Side-chain replacements in a nanobody directed at a DUF2969 domain-containing protein

The target is a DUF2969 domain-containing protein from Carnobacteriaceae.

Target sequence: MGKRNKQIEVEINETKKNTADYTELELVVRKKVIGKIMQKADGPISVEFKTGKKRTARSIDEGIQLIIEDYNLHDE

Starting nanobody, numbered sequentially rather than by an antibody scheme: EVQLVESGGGLVQPGRSLTLSCAASGFTIINTAMGWYRQAPGKQRELVAAINDKAFYYADSVKGRFTISRDNAKNSIYLQMNSLRPEDTALYYCAAVDSDLDTTYWGQGTQVTVSS

Structure prediction before any mutation:
């Protein structure tokens, strides 16, 4: 299952704040949150990095890749 | 100039396997989050798998069937697709995110068609 790399699988979890009109996802590596993705209803997608920095993303999938890129830069 | 070139697509029967390749030039993949996306007709492009130096990710729809890997010496990433289903039929794109330039680089895509 991808074992020839030393990388660790990112897990994506919905937080307890999720509602019908609010999506909040946490990206987790080794049980540590490395970033969050948030969207109210059909509004803008917000990405929060581990450092607390925020930006928008064009899609949830772009947000996932952005958080993974940020994790690589911040040595976890 | 950044270029991403996908290859390995084709027409296969359900249950068979394919390996996609993406060769990168103009940058080194070592310091970049790389991903495989797919887009079926009438659907939005979706992230299938992503990988960087420290972590990887799979969409739920492909977990256990697809494996992303990279080869730094060849500056390439791969997607091993096992147990292919008709639902996996799509144009598969390689992508690299450059957060400093707020841009995503895309390949032209390679077509995967799973049909009996």

Nothing here rests on binding measurements; every structure and outcome is a prediction.

The first mutant, p.Asn52Ser in the nanobody's CDR2, gives a large predicted gain. Asn52 lies against target Ile68 and hydrogen-bonds to its backbone, whereas Ser52 rests on target Asn72. Binder Asp53 and Lys54 also acquire hydrogen bonds to Asn72, suggesting that the smaller side chain lets the loop settle against this end of the target helix. This mutant becomes the best design so far.

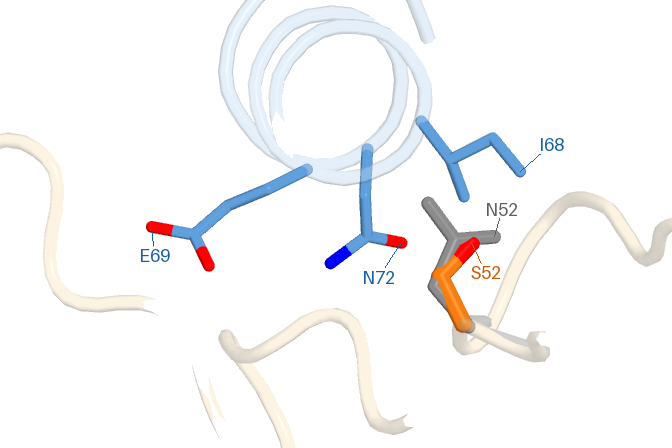
Close-up of p.Asn52Ser, with the old side chain in gray, the new one in orange, and target Ile68, Glu69 and Asn72 in blue. These views use one predicted model apiece and draw its polar contacts as dashes; the text follows the consensus of the predictions, so the two can differ.

On that background, p.Ala55Leu in CDR2 is predicted to be neutral. Alanine touches only target Tyr71, while leucine also reaches Ile8, Val10, Val29 and Ile68. These hydrophobic neighbors suit leucine, but the added contact brings no evident advantage, and Ala55 stays.

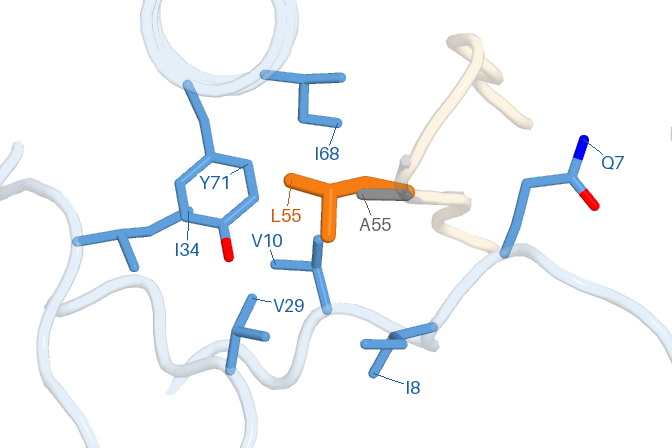
The p.Ala55Leu replacement among target Ile8, Val10, Val29, Ile68 and Tyr71.

At the same position, p.Ala55Trp produces a large predicted loss and is dropped. No reliable bound arrangement emerges, so its contacts cannot be described. The indole ring may be too large for a space near target Tyr71 that accepts alanine or leucine.

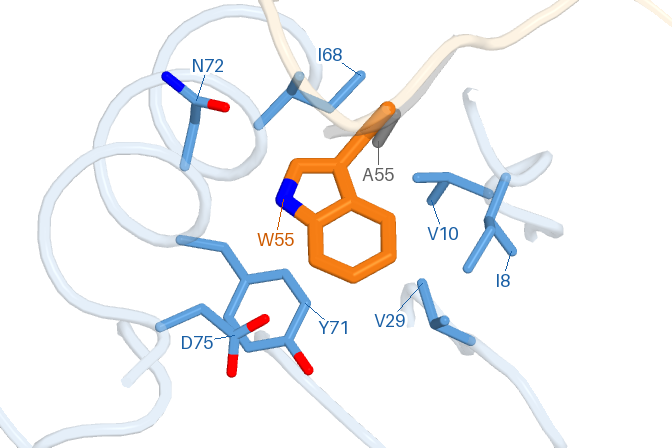
The p.Ala55Trp replacement with target Ile8, Val10, Ile68, Tyr71 and Asn72.

The CDR2 replacement p.Asp53Thr is computed to be unfavorable. Both residues hydrogen-bond to target Asn72 through the backbone, so the contacts do not explain the difference. Asp53 is retained.

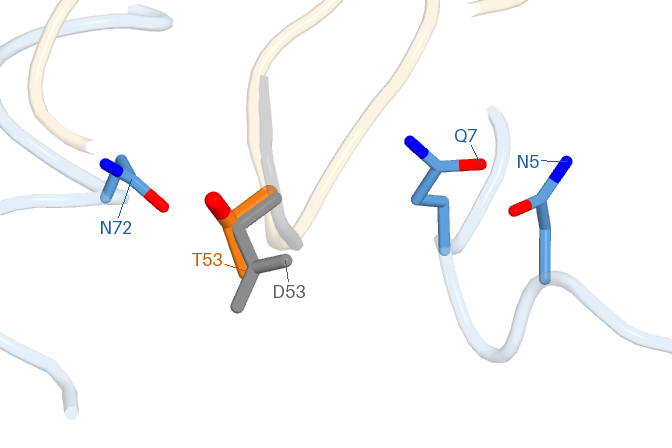
View of p.Asp53Thr near target Asn5, Gln7 and Asn72.

Combining p.Ser52Gly in CDR2 with p.Val97Asn and p.Thr103Lys in CDR3 is predicted to be severely damaging. Gly52 gives up the serine's contact with target Asn72, and binder Lys54 loses part of its hold there, while Gly52 and Asp53 form backbone hydrogen bonds to target Gln7. Val97 touches target Gln65, Leu66 and Glu69, but the polar Asn97 keeps only Leu66. Lys103 loses the threonine's marginal contact with target Arg58. A shifted CDR2 and poorer packing at position 97 could both contribute, and none of the replacements is kept.

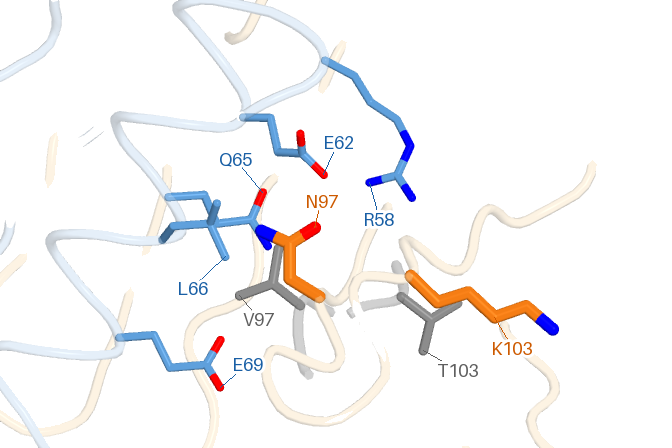
The p.Val97Asn and p.Thr103Lys replacements with target Arg58, Gln65, Leu66 and Glu69.

A mutant carrying p.Thr32His and p.Ala33Ser in CDR1 and p.Val97Leu in CDR3 is predicted to be beneficial. Ser33 preserves the alanine's backbone hydrogen bonds to target Gln65 and Glu69, and its hydroxyl adds a bond to Gln65, on which it now leans in place of Ile68. Leu97 covers the same three target residues as valine. His32 grazes Glu69, where threonine grazes both Glu69 and Asn72, and binder Ala95 loses a backbone hydrogen bond to Gln65. The new hydroxyl and the larger hydrophobic side chain are plausible contributors, but their effects are not separated. All three replacements enter the best design so far.

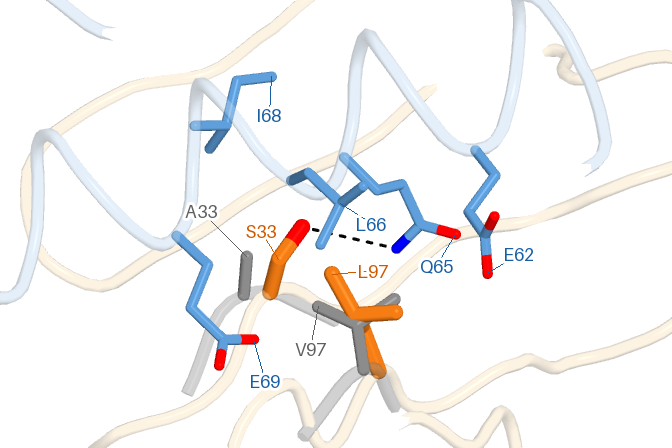
The p.Ala33Ser and p.Val97Leu replacements beside target Gln65, Leu66, Ile68 and Glu69.

Against this design, p.Phe56Trp in CDR2 is computed to be strongly unfavorable and is discarded. Phe56 lies along target Gln7, Ile8 and Glu9 and pairs its backbone with those of Ile8 and Val10. Tryptophan keeps these contacts and reaches target Arg4, while binder Lys54 loses a salt bridge to target Glu76. The bulkier ring may fit poorly, although the contacts hardly account for so large an effect.

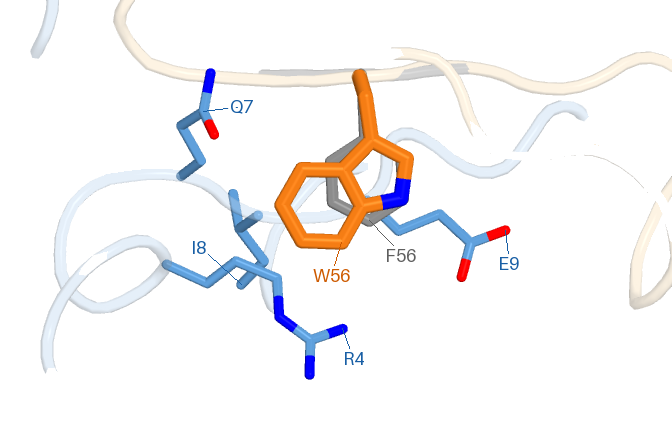
View of p.Phe56Trp with target Arg4, Gln7, Ile8 and Glu9.

With p.Phe56Tyr, the prediction is essentially unchanged. Tyrosine reproduces the phenylalanine's contacts, consistent with a site suited to a single aromatic ring. The bridge from binder Lys54 to target Glu76 disappears here too, so its loss alone is unlikely to explain the tryptophan result. Phe56 remains.

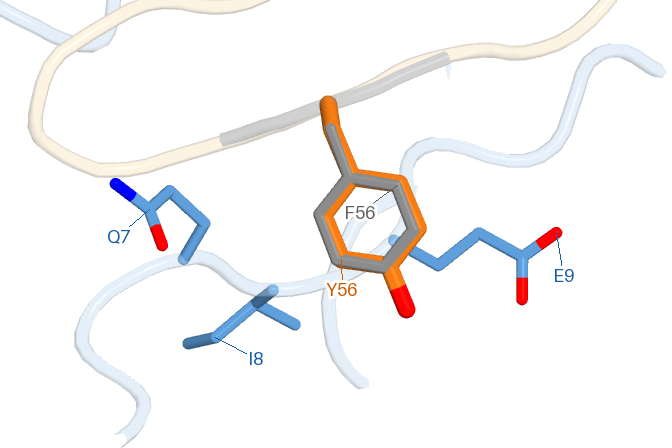
View of p.Phe56Tyr with target Gln7, Ile8 and Glu9.

In CDR3, p.Ser99Gly is predicted to be tolerated, without a gain. The serine's side-chain hydrogen bond to target Glu69 goes, the backbone bond persists, and a new backbone bond reaches target Arg55. These changes may offset each other, and Ser99 is kept.

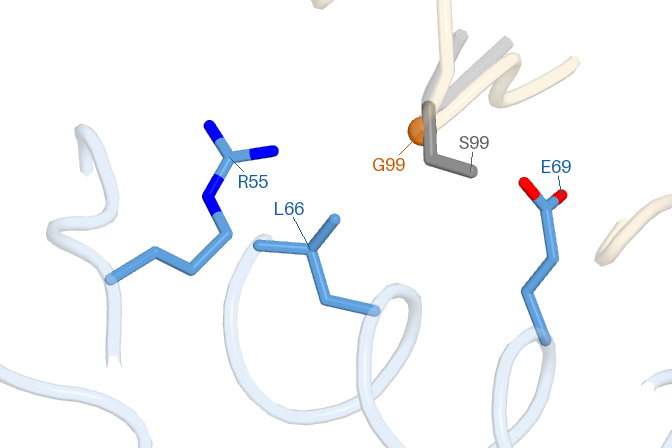
The p.Ser99Gly replacement near target Arg55, Leu66 and Glu69.

The adjacent p.Asp100Ser is computed to be neutral and is not adopted. Neither residue makes a lasting contact with the target. Binder Lys54 again loses its bridge to target Glu76 at no apparent cost.

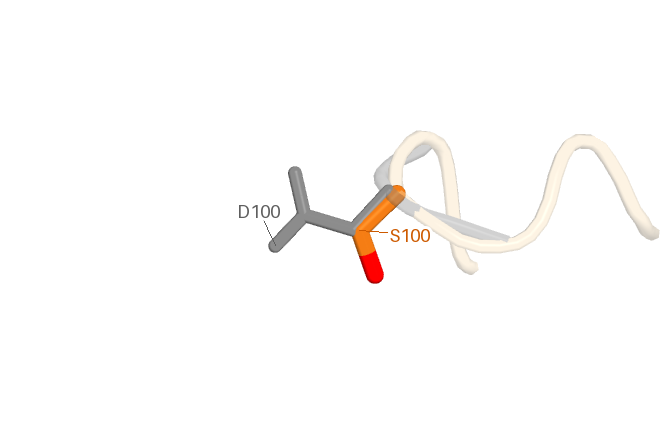
Close-up of p.Asp100Ser, with no target residue near enough to be drawn.

Together, p.Ser52Met, p.Asp53Lys and p.Ser99Gly bring a large predicted loss. The original residues engage target Asn72 and Glu69, but the mutant cannot be placed on the target with confidence and is set aside. Because Gly99 is tolerated alone, suspicion falls on the CDR2 pair, which lengthens two side chains and reverses a charge.

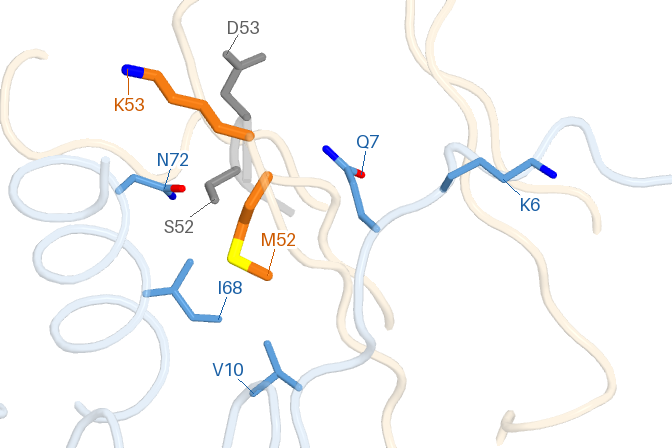
The p.Ser52Met and p.Asp53Lys replacements with target Lys6, Gln7, Ile68 and Asn72.

The combination of p.Asn31Gly in CDR1, p.Ala55Leu and p.Asp100Ser is predicted to be neutral. Position 31 only brushes target Glu69, Asn72 and Leu73 with either residue, position 100 remains free, and Leu55 again reaches the hydrophobic cluster. Binder Ser52 and Asp53 gain contacts with Asn72, while Lys54 loses bonds to target Asn72, Asp75 and Glu76. The exchanges may balance, and the best design so far is unchanged.

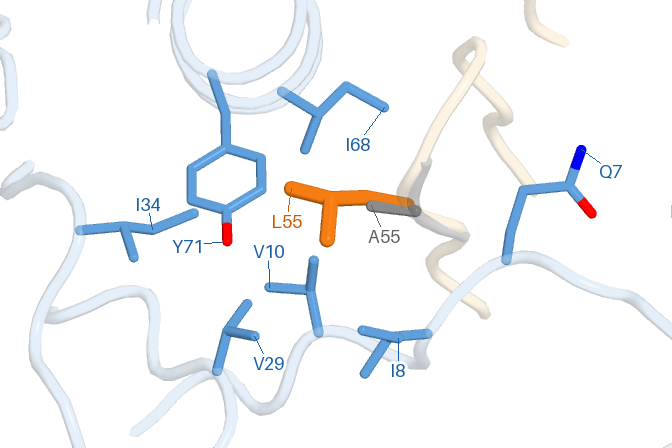
The p.Ala55Leu replacement in this mutant, with target Ile8, Val10, Val29, Ile68 and Tyr71.

The CDR2 replacement p.Tyr58Leu is predicted to be advantageous. Tyrosine only skims target Glu9, leucine has no persistent target contact, and binder Lys54 loses its bonds to the Asp75 backbone and to Glu76 of the target. The contacts do not explain the gain. Leu58 joins the best design so far.

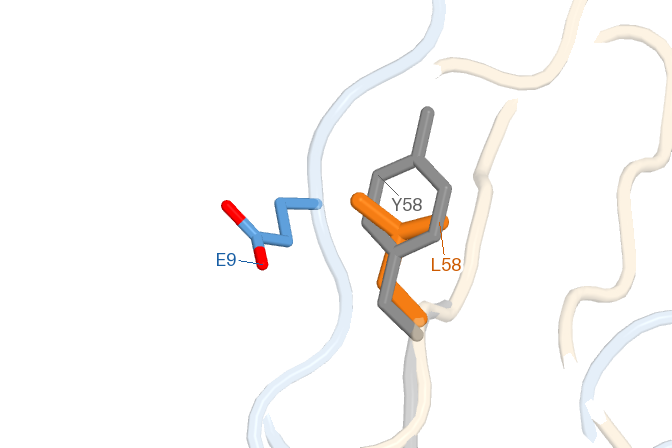
View of p.Tyr58Leu with target Glu9.

Introducing p.Ser33Leu into that design is computed to be highly unfavorable. Leucine touches target Gln65, Ile68 and Glu69 but makes none of the serine's hydrogen bonds. Despite some new CDR2 contacts, binder Ser99 and Asp102 lose backbone bonds to target Glu69 and Arg58, respectively, and binder Tyr37 leaves target Asp61. The extra bulk probably prevents a close approach to the helix, and Ser33 stays.

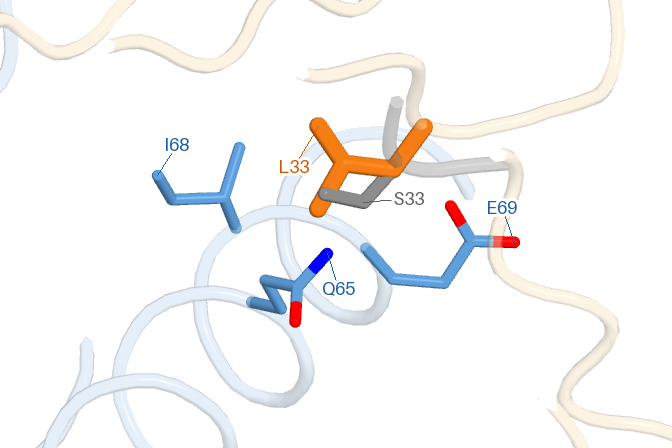
The p.Ser33Leu replacement against target Gln65, Ile68 and Glu69.

The CDR2 mutant with p.Ile51Leu, p.Ser52Asn and p.Asp53Ala shows a large predicted loss and is not carried forward. Leu51 has a weaker contact with target Gln7 than isoleucine does, and Ala53 preserves the backbone bond to target Asn72. Asn52 bonds to Gln7 and once more to the target Ile68 backbone, while binder Lys54 loses both hydrogen bonds to Asn72 and binder Ser33 loses one to target Glu69. This partly reverses the first mutant and points to Asn52, though the other replacements may contribute.

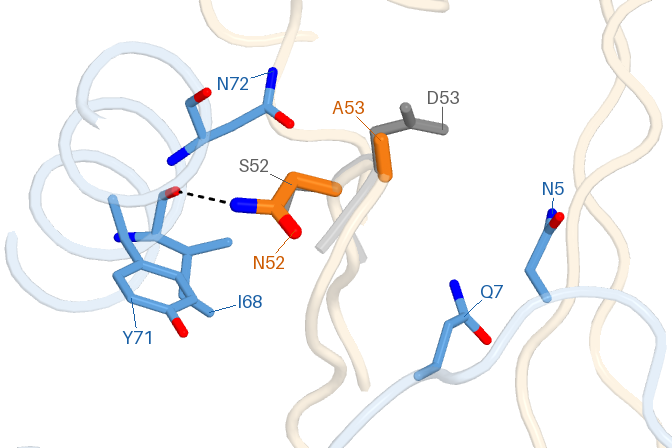
The p.Ser52Asn and p.Asp53Ala replacements with target Gln7, Ile68, Tyr71 and Asn72.

For p.Ser52Tyr, p.Ala55Leu and p.Ser99Thr together, the computed effect is neutral. Tyr52 lies on target Ile68 and Glu69 instead of Asn72, Leu55 reaches the hydrophobic cluster and target Leu73, and Thr99 keeps only the side-chain bond to Glu69. Binder Ser33, Ile51 and Asp53 each lose a contact, for which the added packing may compensate. Position 52 can thus accept a large residue, at least in this combination, but the mutant is not adopted.

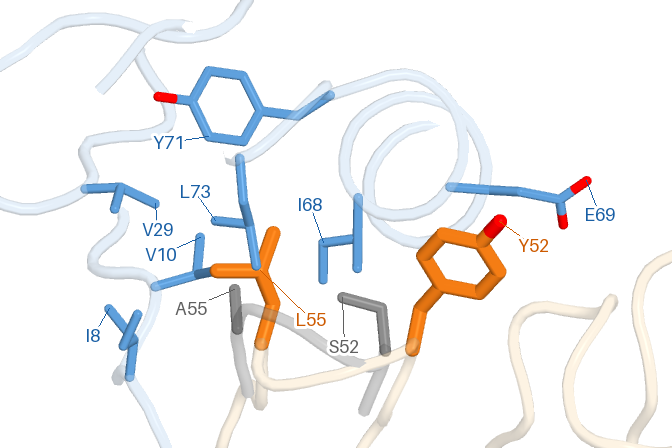
The p.Ala55Leu and p.Ser52Tyr replacements among target Ile8, Val10, Ile68, Glu69, Tyr71 and Leu73.

The best design overall carries p.Thr32His, p.Ala33Ser, p.Asn52Ser, p.Tyr58Leu and p.Val97Leu. It shows a large predicted gain over the start, and its interface is modelled with confidence.

Final sequence: EVQLVESGGGLVQPGRSLTLSCAASGFTIINHSMGWYRQAPGKQRELVAAISDKAFYLADSVKGRFTISRDNAKNSIYLQMNSLRPEDTALYYCAALDSDLDTTYWGQGTQVTVSS

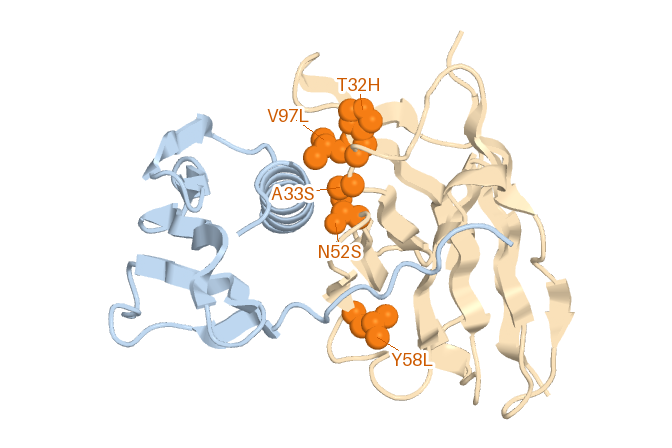
The whole final complex, with the target in pale blue, the binder in pale orange and side chains that differ from the start as orange spheres.

The predictions favor a binder that holds both the target helix from Asp61 to Leu73 and the segment from Gln7 to Val10. Along the helix, they favor a small residue at binder position 33, with serine supplying hydrogen bonds, and a hydrophobic one at 97, although the gain from Ser33 and Leu97 is seen only jointly with His32. Framework Tyr37 and Leu47 cover target Asp61, Ile64 and Gln65, and binder Asp102 pairs with target Arg55 and Arg58; these positions are untested. In CDR2, serine is preferred to asparagine at 52, apparently helping Asp53 and Lys54 bond to target Asn72. Phenylalanine or tyrosine suits position 56, where the two backbones pair, and leucine is preferred to tyrosine at 58 for reasons the contacts do not reveal.

The predictions disfavor tryptophan at binder positions 55 and 56, leucine at 33 and threonine at 53, and most combinations that replace Ser52 fare poorly. Leu55, Gly99 and Ser100 are tolerated without benefit, and Leu55 illustrates that more contact need not mean stronger predicted binding.